A minibinder against a Pasteurellaceae dual OB domain-containing protein

A tyrosine stands out from one of the target's loops, its aromatic ring offering a flat surface for a binder's side chains to rest on. The target is a dual OB domain-containing protein from Pasteurellaceae, possibly just one domain of it, and the binder was a 70-residue minibinder. All structures and binding effects described here were predicted by computation, and none was measured.

Target sequence: MSNIEDDVVILARTNMRNNRVCIGGFSLSQNKYVRLLNSSGNNMSENEAPYQIKQVYKIHYQIRSNIIAPHHEDVLVLNSSLNDVMLPRHFINLLKNLSIPNIHIKDLFAGLLNWEGEKSSGFLLESQSYYPPTSVMIAQLNHDLYLSHYEDRMYYFKDSSLNKTFEVRYVGTENLDNKKRIPSGTYIRFSLARWWDNNGRYSPKRSYLQLSGIY

Starting binder sequence: DDEELRRLFIIAQRLPVPSGDREAARAYQQEANRVFLRFIRALKAGTPDYERARREILEILEKYGVDASQ

Predicted complex (target, then binder):
């Protein structure tokens, strides 16, 4: 069981069920994405999570022993204290260093996502042979995303060359004020949801692609 | 064989570099990702080289002091 004291830059805050939040960060000492869980291994309540994007926390955490791939960014926070707020130019430089530039949405997560039919969200199957090395990535798409008129918080790209529409839902807590377009080249944090069986309807379980941060 | 390689890739992402050195952590991540992406590209092309990928990832784990037995 590894106990680590680390500087963590906060990258994302996303809504979870039961008034819980998922906090995404980046470990500066380990050069790895982290997902902050409370010391009991549960998603944090809003009261437990003071974290805001661009803040740098000194965090004492343990790596979770029962990690389920590809969600191995999970850490159990024992204590934390606000250390700094990253200057805008330093935050952008971090994003630039982390980002996979000029990428088509179909190629996110090493191109290991499944996309069904002519219009769908992307997902991993629990049964597939290889998972991406992370469940979080920052990327700059080589195409725009547009807000759906039909589904709340859903963004899409229609690729006529592939006769396919790629969909991804925004799950962050930040109000996008009905942002109709996310331009090509925008720094975006993508994440893979926890394994989900949709009340037994999915076998094998699925991990859906989510849009968890826009910078 | 394929199960062991899958496990090794997961270990490379999960475990920290023991030294805590930021430059080492960055280099470790870059090297491990390069091996994984090369392997996946080959796998999609129908020419996977499991032995090369296993050897290279184990060398990276050893180079950076990451214990593969966990």
């Amino acid at each position: 069981m590894s106990n680590i004291e680390d500087d963590v830059v906060i990258l994302a805050r996303t809504n979870m069920r039961n008034n819980r939040v998922c906090i995404g960060g980046f470990s500066l000492s380990q050069n790895k994405y982290v997902r902050l869980l409370n010391s009991s291994g549960n998603n944090m309540s809003e009261n437990e999570a003071p974290y805001q994007i661009k803040q740098v926390y000194k965090i004492h955490y343990q790596i979770r022993s029962n990690i389920i791939a590809p969600h191995h960014e999970d850490v159990l926070v024992l204590n934390s204290s606000l250390n700094d707020v990253m200057l805008p130019r330093h935050f952008i430089n971090l994003l630039k260093n982390l980002s996979i530039p000029n990428i088509h949405i179909k190629d996110l997560f090493a191109g290991l996502l499944n996309w069904e039919g002519e219009k769908s969200s992307g997902f991993l199957l629990e049964s597939q042979s290889y998972y991406p090395p992370t469940s979080v990535m920052i990327a700059q798409l080589n195409h725009d995303l547009y807000l759906s008129h039909y589904e709340d918080r859903m963004y899409y790209f229609k690729d006529s060359s592939l006769n396919k529409t790629f969909e991804v839902r925004y799950v962050g807590t930040e109000n996008l004020d009905n942002k109709k377009r996310i331009p090509s080249g925008t720094y975006i944090r993508f994440s893979l949801a926890r394994w989900w069986d949709n009340n037994g309807r999915y076998s094998p379980k699925r991990s859906y692609l989510q849009l968890s941060g826009i910078y | 064989d394929d199960e062991e390689l899958r496990r090794l890739f997961i270990i490379a992402q999960r475990l920290p570099v023991p030294s805590g050195d930021r430059e080492a952590a960055r280099a470790y991540q870059q090297e491990a990702n390069r091996v994984f992406l090369r392997f996946i590209r080959a796998l999609k092309a129908g020419t996977p080289d499991y032995e090369r990928a296993r050897r290279e990832i184990l060398e990276i784990l050893e180079k950076y002091g990451v214990d593969a037995s966990q």

That tyrosine was the target's Tyr130. In the starting model it was met by Arg6 from the binder's first helix and by Phe39, Ile40 and Leu43 from the second. The binder's connecting loop lay along another stretch of the target, around Gln30 and Lys32. Each trial made one substitution in the binder and compared the result with the baseline, meaning the best design up to that point.

Trial 1 changed phenylalanine 39 to histidine, and in a word the prediction was worse, by a wide margin. The binder's Phe39 had rested against the target's Tyr130, whereas the histidine variant could not be placed reliably on the target. Histidine keeps a ring but is smaller and more polar, so it probably made a poorer partner for the tyrosine. Phenylalanine stayed.

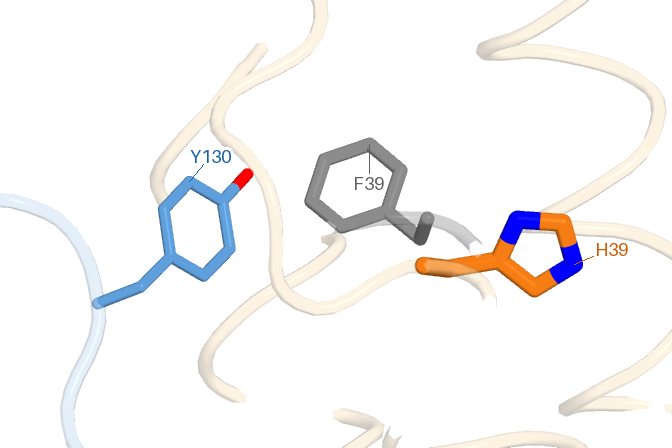
Phenylalanine 39 to histidine beside the target's Tyr130, with the variant laid onto the earlier pose, the old side chain gray, the new one orange and target residues blue. These views use one predicted model apiece and draw its polar contacts as dashes; the text counts only contacts that most of the models share.

In trial 2, leucine 43 to histidine sharply reduced predicted binding. The binder's Leu43, one helical turn beyond Phe39, had also leaned on the target's Tyr130, and the variant had no trustworthy bound arrangement. A rigid, polar ring may have fitted badly where an aliphatic chain had been. The baseline was unchanged.

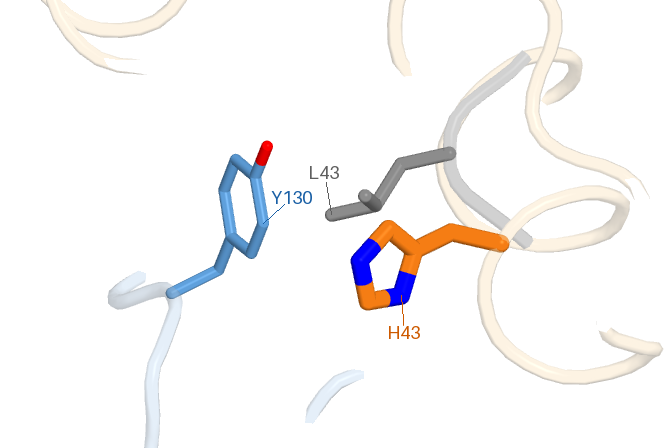
Leucine 43 to histidine, shown with the target's Tyr130.

Trial 3 examined lysine 44 to tyrosine, and the result was a large predicted loss relative to the baseline. From the second helix, the binder's Lys44 had hydrogen bonded to the backbone of the target's Ala110 and Gly111. The variant's position on the target was uncertain. Lysine's flexible chain can deliver a charged amino group to backbone carbonyls, a reach that a stiff tyrosine probably could not reproduce. Lysine was kept.

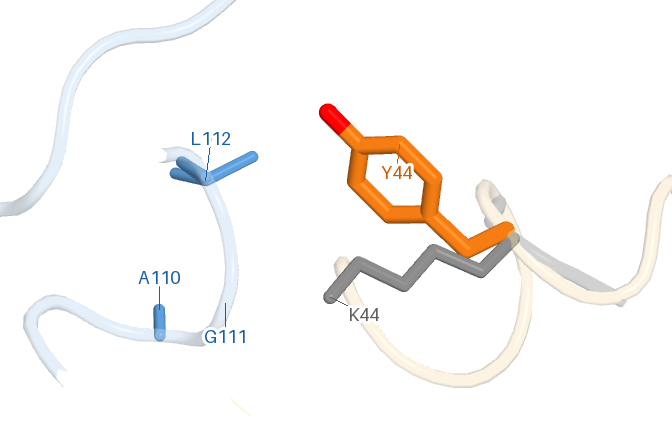
Lysine 44 to tyrosine, laid onto the earlier pose near the target's Ala110, Gly111 and Leu112.

Had trial 4's isoleucine 40 to lysine gone ahead, the baseline would have been by far the better predicted binder. Ile40, in the binder's second helix, had sat against the target's Tyr130, and with lysine no dependable complex emerged. A likely reason was the cost of putting a charge in a nonpolar patch, where it would lose contact with water.

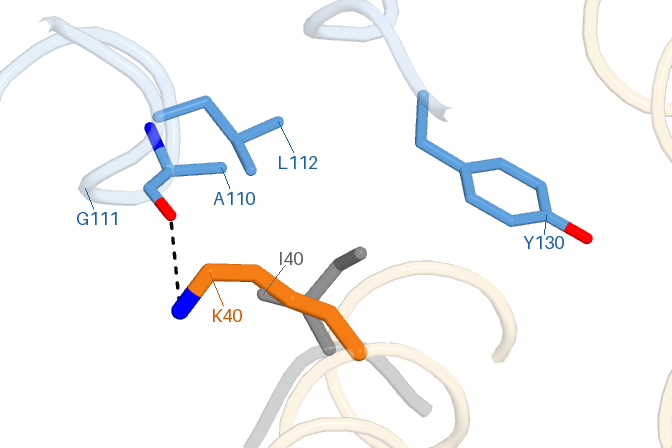
Isoleucine 40 to lysine, with the target's Ala110, Gly111, Leu112 and Tyr130.

Put simply, arginine 14 to isoleucine in trial 5 left the binder predicted to stick about as before. In the binder's loop, Arg14 had lain against the target's Ile67 and His72. Isoleucine kept those contacts and added a backbone hydrogen bond with the target's Lys32. Arginine's charge therefore seemed dispensable, but the substitution brought no clear advantage and was not adopted.

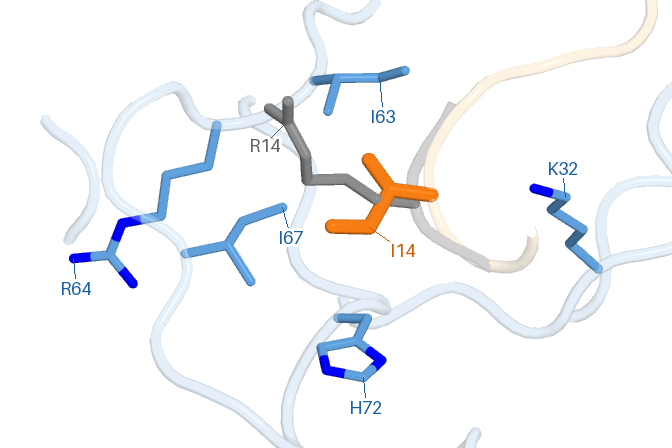
Arginine 14 to isoleucine among the target's Lys32, Ile63, Arg64, Ile67 and His72.

In trial 6, the predicted effect of glutamine 13 to serine was an improvement on the baseline. At the end of the binder's first helix, Gln13 had made a backbone hydrogen bond with the target's Lys32 and touched its His72, Pro133 and Thr134. Serine kept the Lys32 bond and the Pro133 contact, and formed hydrogen bonds to His72 and the Pro133 backbone. Its small size and a hydroxyl close to the main chain probably suited this spot better than glutamine's long arm. The Ser13 design became the baseline.

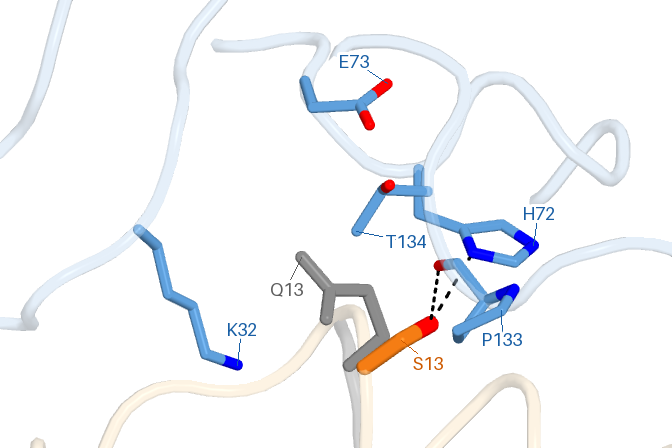
Glutamine 13 to serine, with the target's Lys32, His72, Glu73, Pro133 and Thr134.

Trial 7 tried arginine 22 to proline, and the word for its predicted effect was neutral. Early in the binder's second helix, Arg22 had formed a salt bridge with the target's Asp7 in the starting model, but in this baseline it merely rested on the target's Leu28. Proline only grazed the target's Leu28 and Ser29, suggesting that arginine's contact had been worth little. The baseline stood.

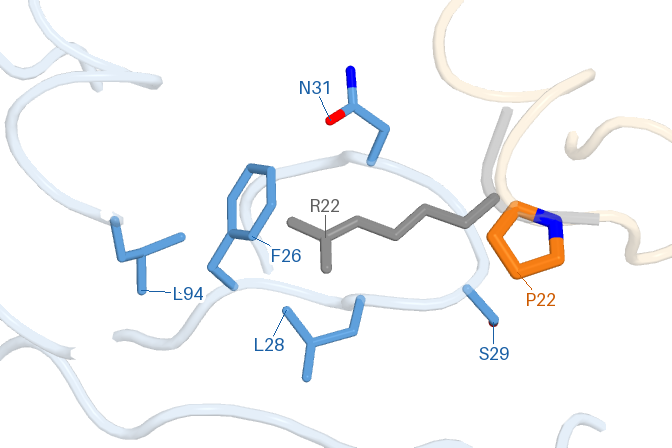
Arginine 22 to proline near the target's Phe26, Leu28, Ser29, Asn31 and Leu94.

In trial 8, arginine 6 to glutamine did not appreciably alter predicted binding. Both side chains lay against the target's Tyr130 from the first helix, and the binder's Asp2 also settled against that tyrosine in the variant. Position 6 apparently could make its contact without a positive charge. The substitution was not carried forward.

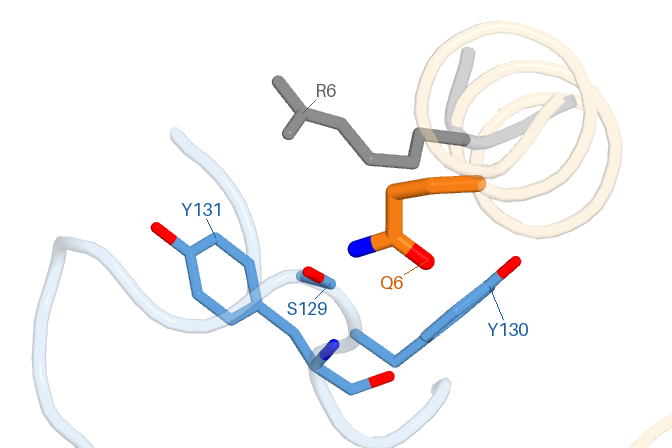
Arginine 6 to glutamine beside the target's Ser129, Tyr130 and Tyr131.

Trial 9 tested aspartate 2 to asparagine, and the result was a heavy predicted loss against the baseline. Near the binder's N-terminus, Asp2 had only brushed the target's Tyr130, yet the variant could not be positioned with any certainty. So faint a contact did not explain the result. Aspartate often stabilizes the start of a helix, but such a role here was only a guess. Asp2 stayed.

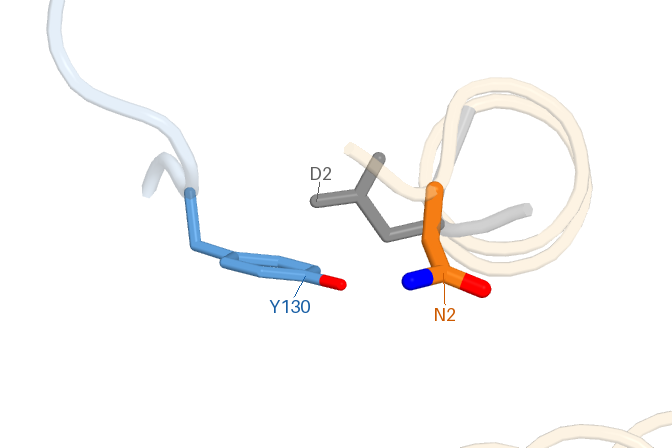
Aspartate 2 to asparagine, laid onto the earlier pose with the target's Tyr130.

With glutamine 29 to asparagine in trial 10, the baseline was outperformed as a predicted binder. Gln29, in the binder's second helix, had made only glancing contact with the target's Asn31 and Lys32. Asparagine hydrogen bonded to the backbone of the target's Gln30 and Asn31, and both bonded to and lay against its Lys32. The binder's Ser13 also nestled against the target's His72. The two side chains carry the same amide, so removing one methylene probably put that group at a better distance from its partners. Asn29 joined Ser13 in the baseline.

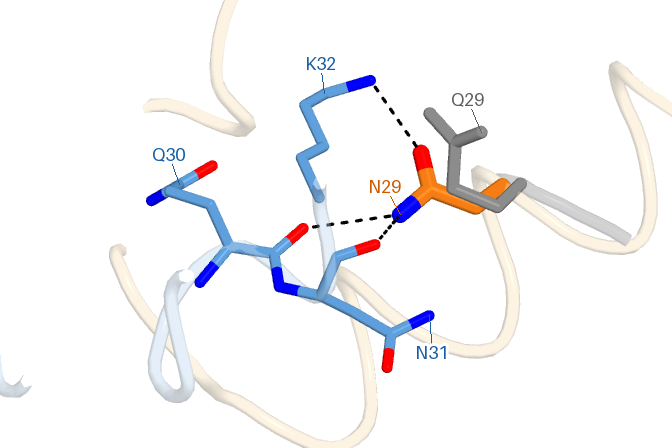
Glutamine 29 to asparagine facing the target's Gln30, Asn31 and Lys32.

In plain terms, leucine 15 to glutamine in trial 11 made the binder stick less tightly in the prediction. At this position in the binder's loop, both residues only skimmed the target's Lys32, so the contacts offered no explanation. Leucine's hydrophobic bulk may have helped the loop hold its shape. It was retained.

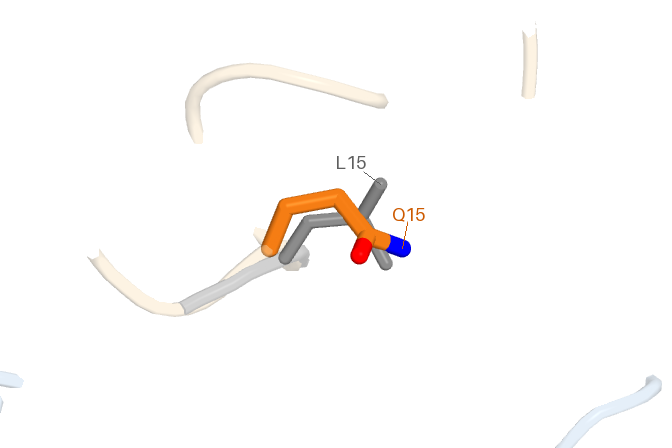
Leucine 15 to glutamine, with no target residue near enough to be drawn.

In trial 12, the effect of arginine 26 to tryptophan, judged against the baseline, was a reduction in predicted binding. Old and new side chains both leaned from the second helix onto the target's Asn31, so no lost contact accounted for the drop. A bulky aromatic ring may have suited that polar neighbor less well than flexible, charged arginine. Arg26 remained.

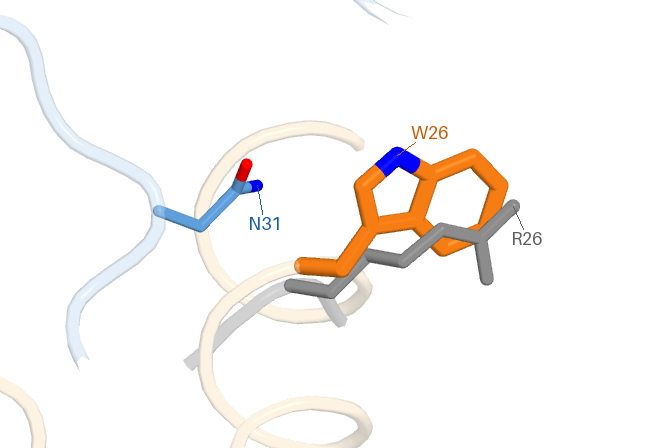
Arginine 26 to tryptophan next to the target's Asn31.

Trial 13 returned to arginine 22 to proline, now with Asn29 present, and in a word the prediction was better. As before, arginine's contact with the target's Leu28 gave way to a light touch on its Leu28 and Ser29. The binder's Pro16 also lost contact with the target's Ile63, so the contacts did not explain the gain. Proline can be accommodated in a helix's first turn and may have stiffened the backbone, but the neutral result in trial 7 suggested that any benefit depended on the surrounding design. Pro22 entered the baseline.

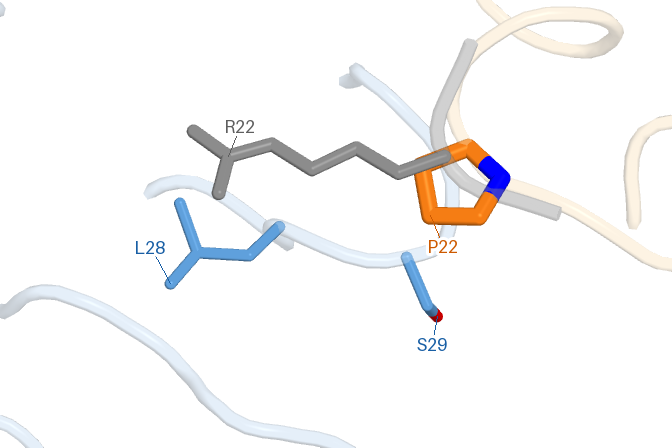
Arginine 22 to proline, with the target's Leu28 and Ser29.

In trial 14, leucine 43 to lysine left predicted binding essentially unaltered. Lysine kept leucine's contact with the target's Tyr130, although the binder's Asn29 lost its hydrogen bond to the target's Lys32. Unlike the histidine of trial 2, lysine could plausibly lay a flexible hydrocarbon stem on the ring while keeping its polar tip in water, though the two were tested on different baselines. Leucine was kept.

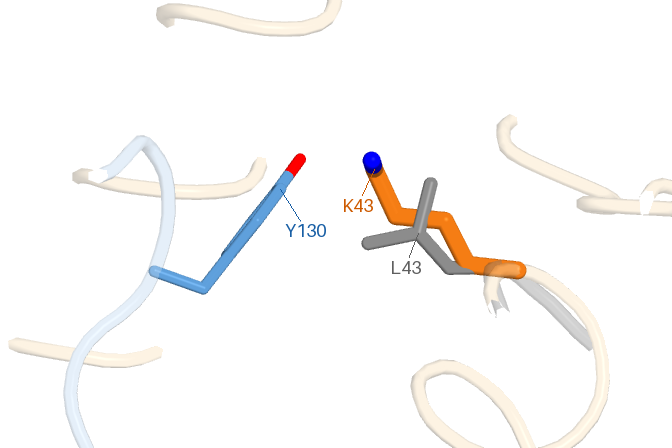
Leucine 43 to lysine beside the target's Tyr130.

Trial 15 examined isoleucine 10 to threonine, and the result was predicted parity with the baseline. In the binder's first helix, Ile10 had rested on the target's Ala69, while threonine just reached the target's His72. Giving up that small nonpolar contact apparently cost little. The baseline was unchanged.

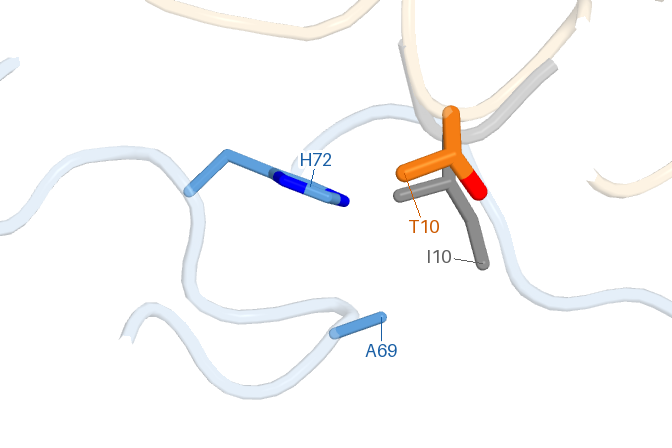
Isoleucine 10 to threonine near the target's Ala69 and His72.

Had leucine 15 to alanine been adopted in trial 16, the baseline would have been the better predicted binder. In this baseline the binder's Leu15 was seated among the target's Gln30, Lys32, Ile63 and Glu73, whereas alanine scarcely reached Gln30 and Lys32. Other contacts shifted both ways. The binder's Ser13 regained hydrogen bonds to the target's His72 and Pro133 backbone, for instance, while its Val17 lost packing against the target's Gln30. With both glutamine and alanine faring worse, position 15 seemed to need size and hydrophobicity together. Leucine stayed.

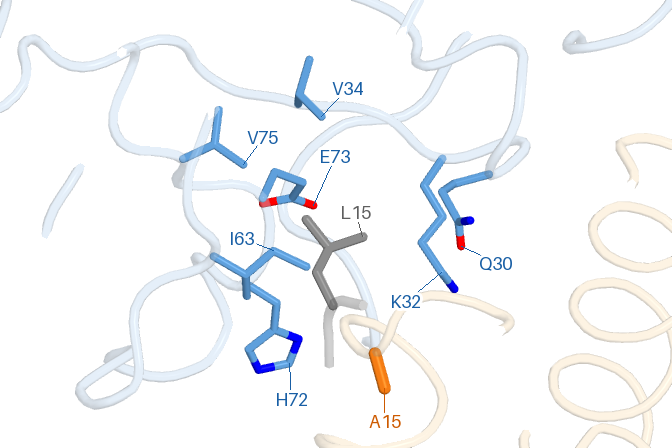
Leucine 15 to alanine among the target's Gln30, Lys32, Val34, Ile63, His72, Glu73 and Val75.

The best design overall was the one from trial 13, carrying Ser13, Pro22 and Asn29. It was predicted to bind far better than the starting design, and its interface was modelled with confidence.

Final binder sequence: DDEELRRLFIIASRLPVPSGDPEAARAYNQEANRVFLRFIRALKAGTPDYERARREILEILEKYGVDASQ

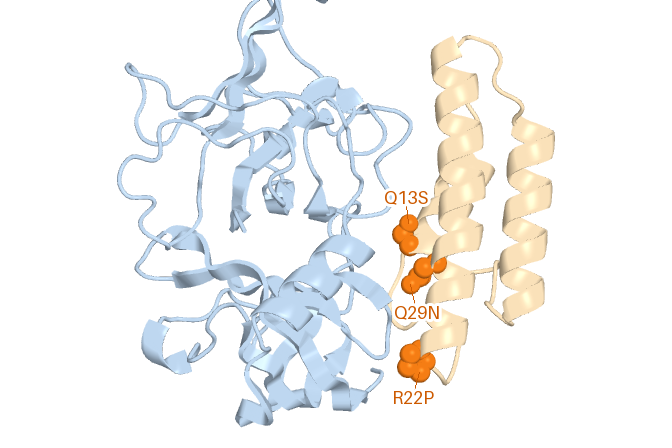
The whole final complex, with the target pale blue, the binder pale orange and the side chains that differ from the start as orange spheres.

Taken together, the predictions favored a largely nonpolar cover for the target's Tyr130, with phenylalanine at binder position 39, isoleucine at 40 and an aliphatic stem, leucine or lysine, at 43. Beside these, the binder's Lys44 reached the target's Ala110 backbone, and its untested Phe36 lay against the target's Leu112, Pro132 and Pro133. Elsewhere the predictions favored short polar side chains: serine at binder position 13, by the target's His72 and Pro133, and asparagine at 29, bonding along the target's Gln30 to Lys32. They also favored leucine at 15, arginine at 26, aspartate at 2 and, in the later design, proline at 22, while positions 6, 10 and 14 tolerated the substitutions tried. The choices they disfavored in the binder were histidine at 39 or 43, lysine at 40, large aromatic rings at 26 or 44, asparagine at 2, and a small or polar residue at 15.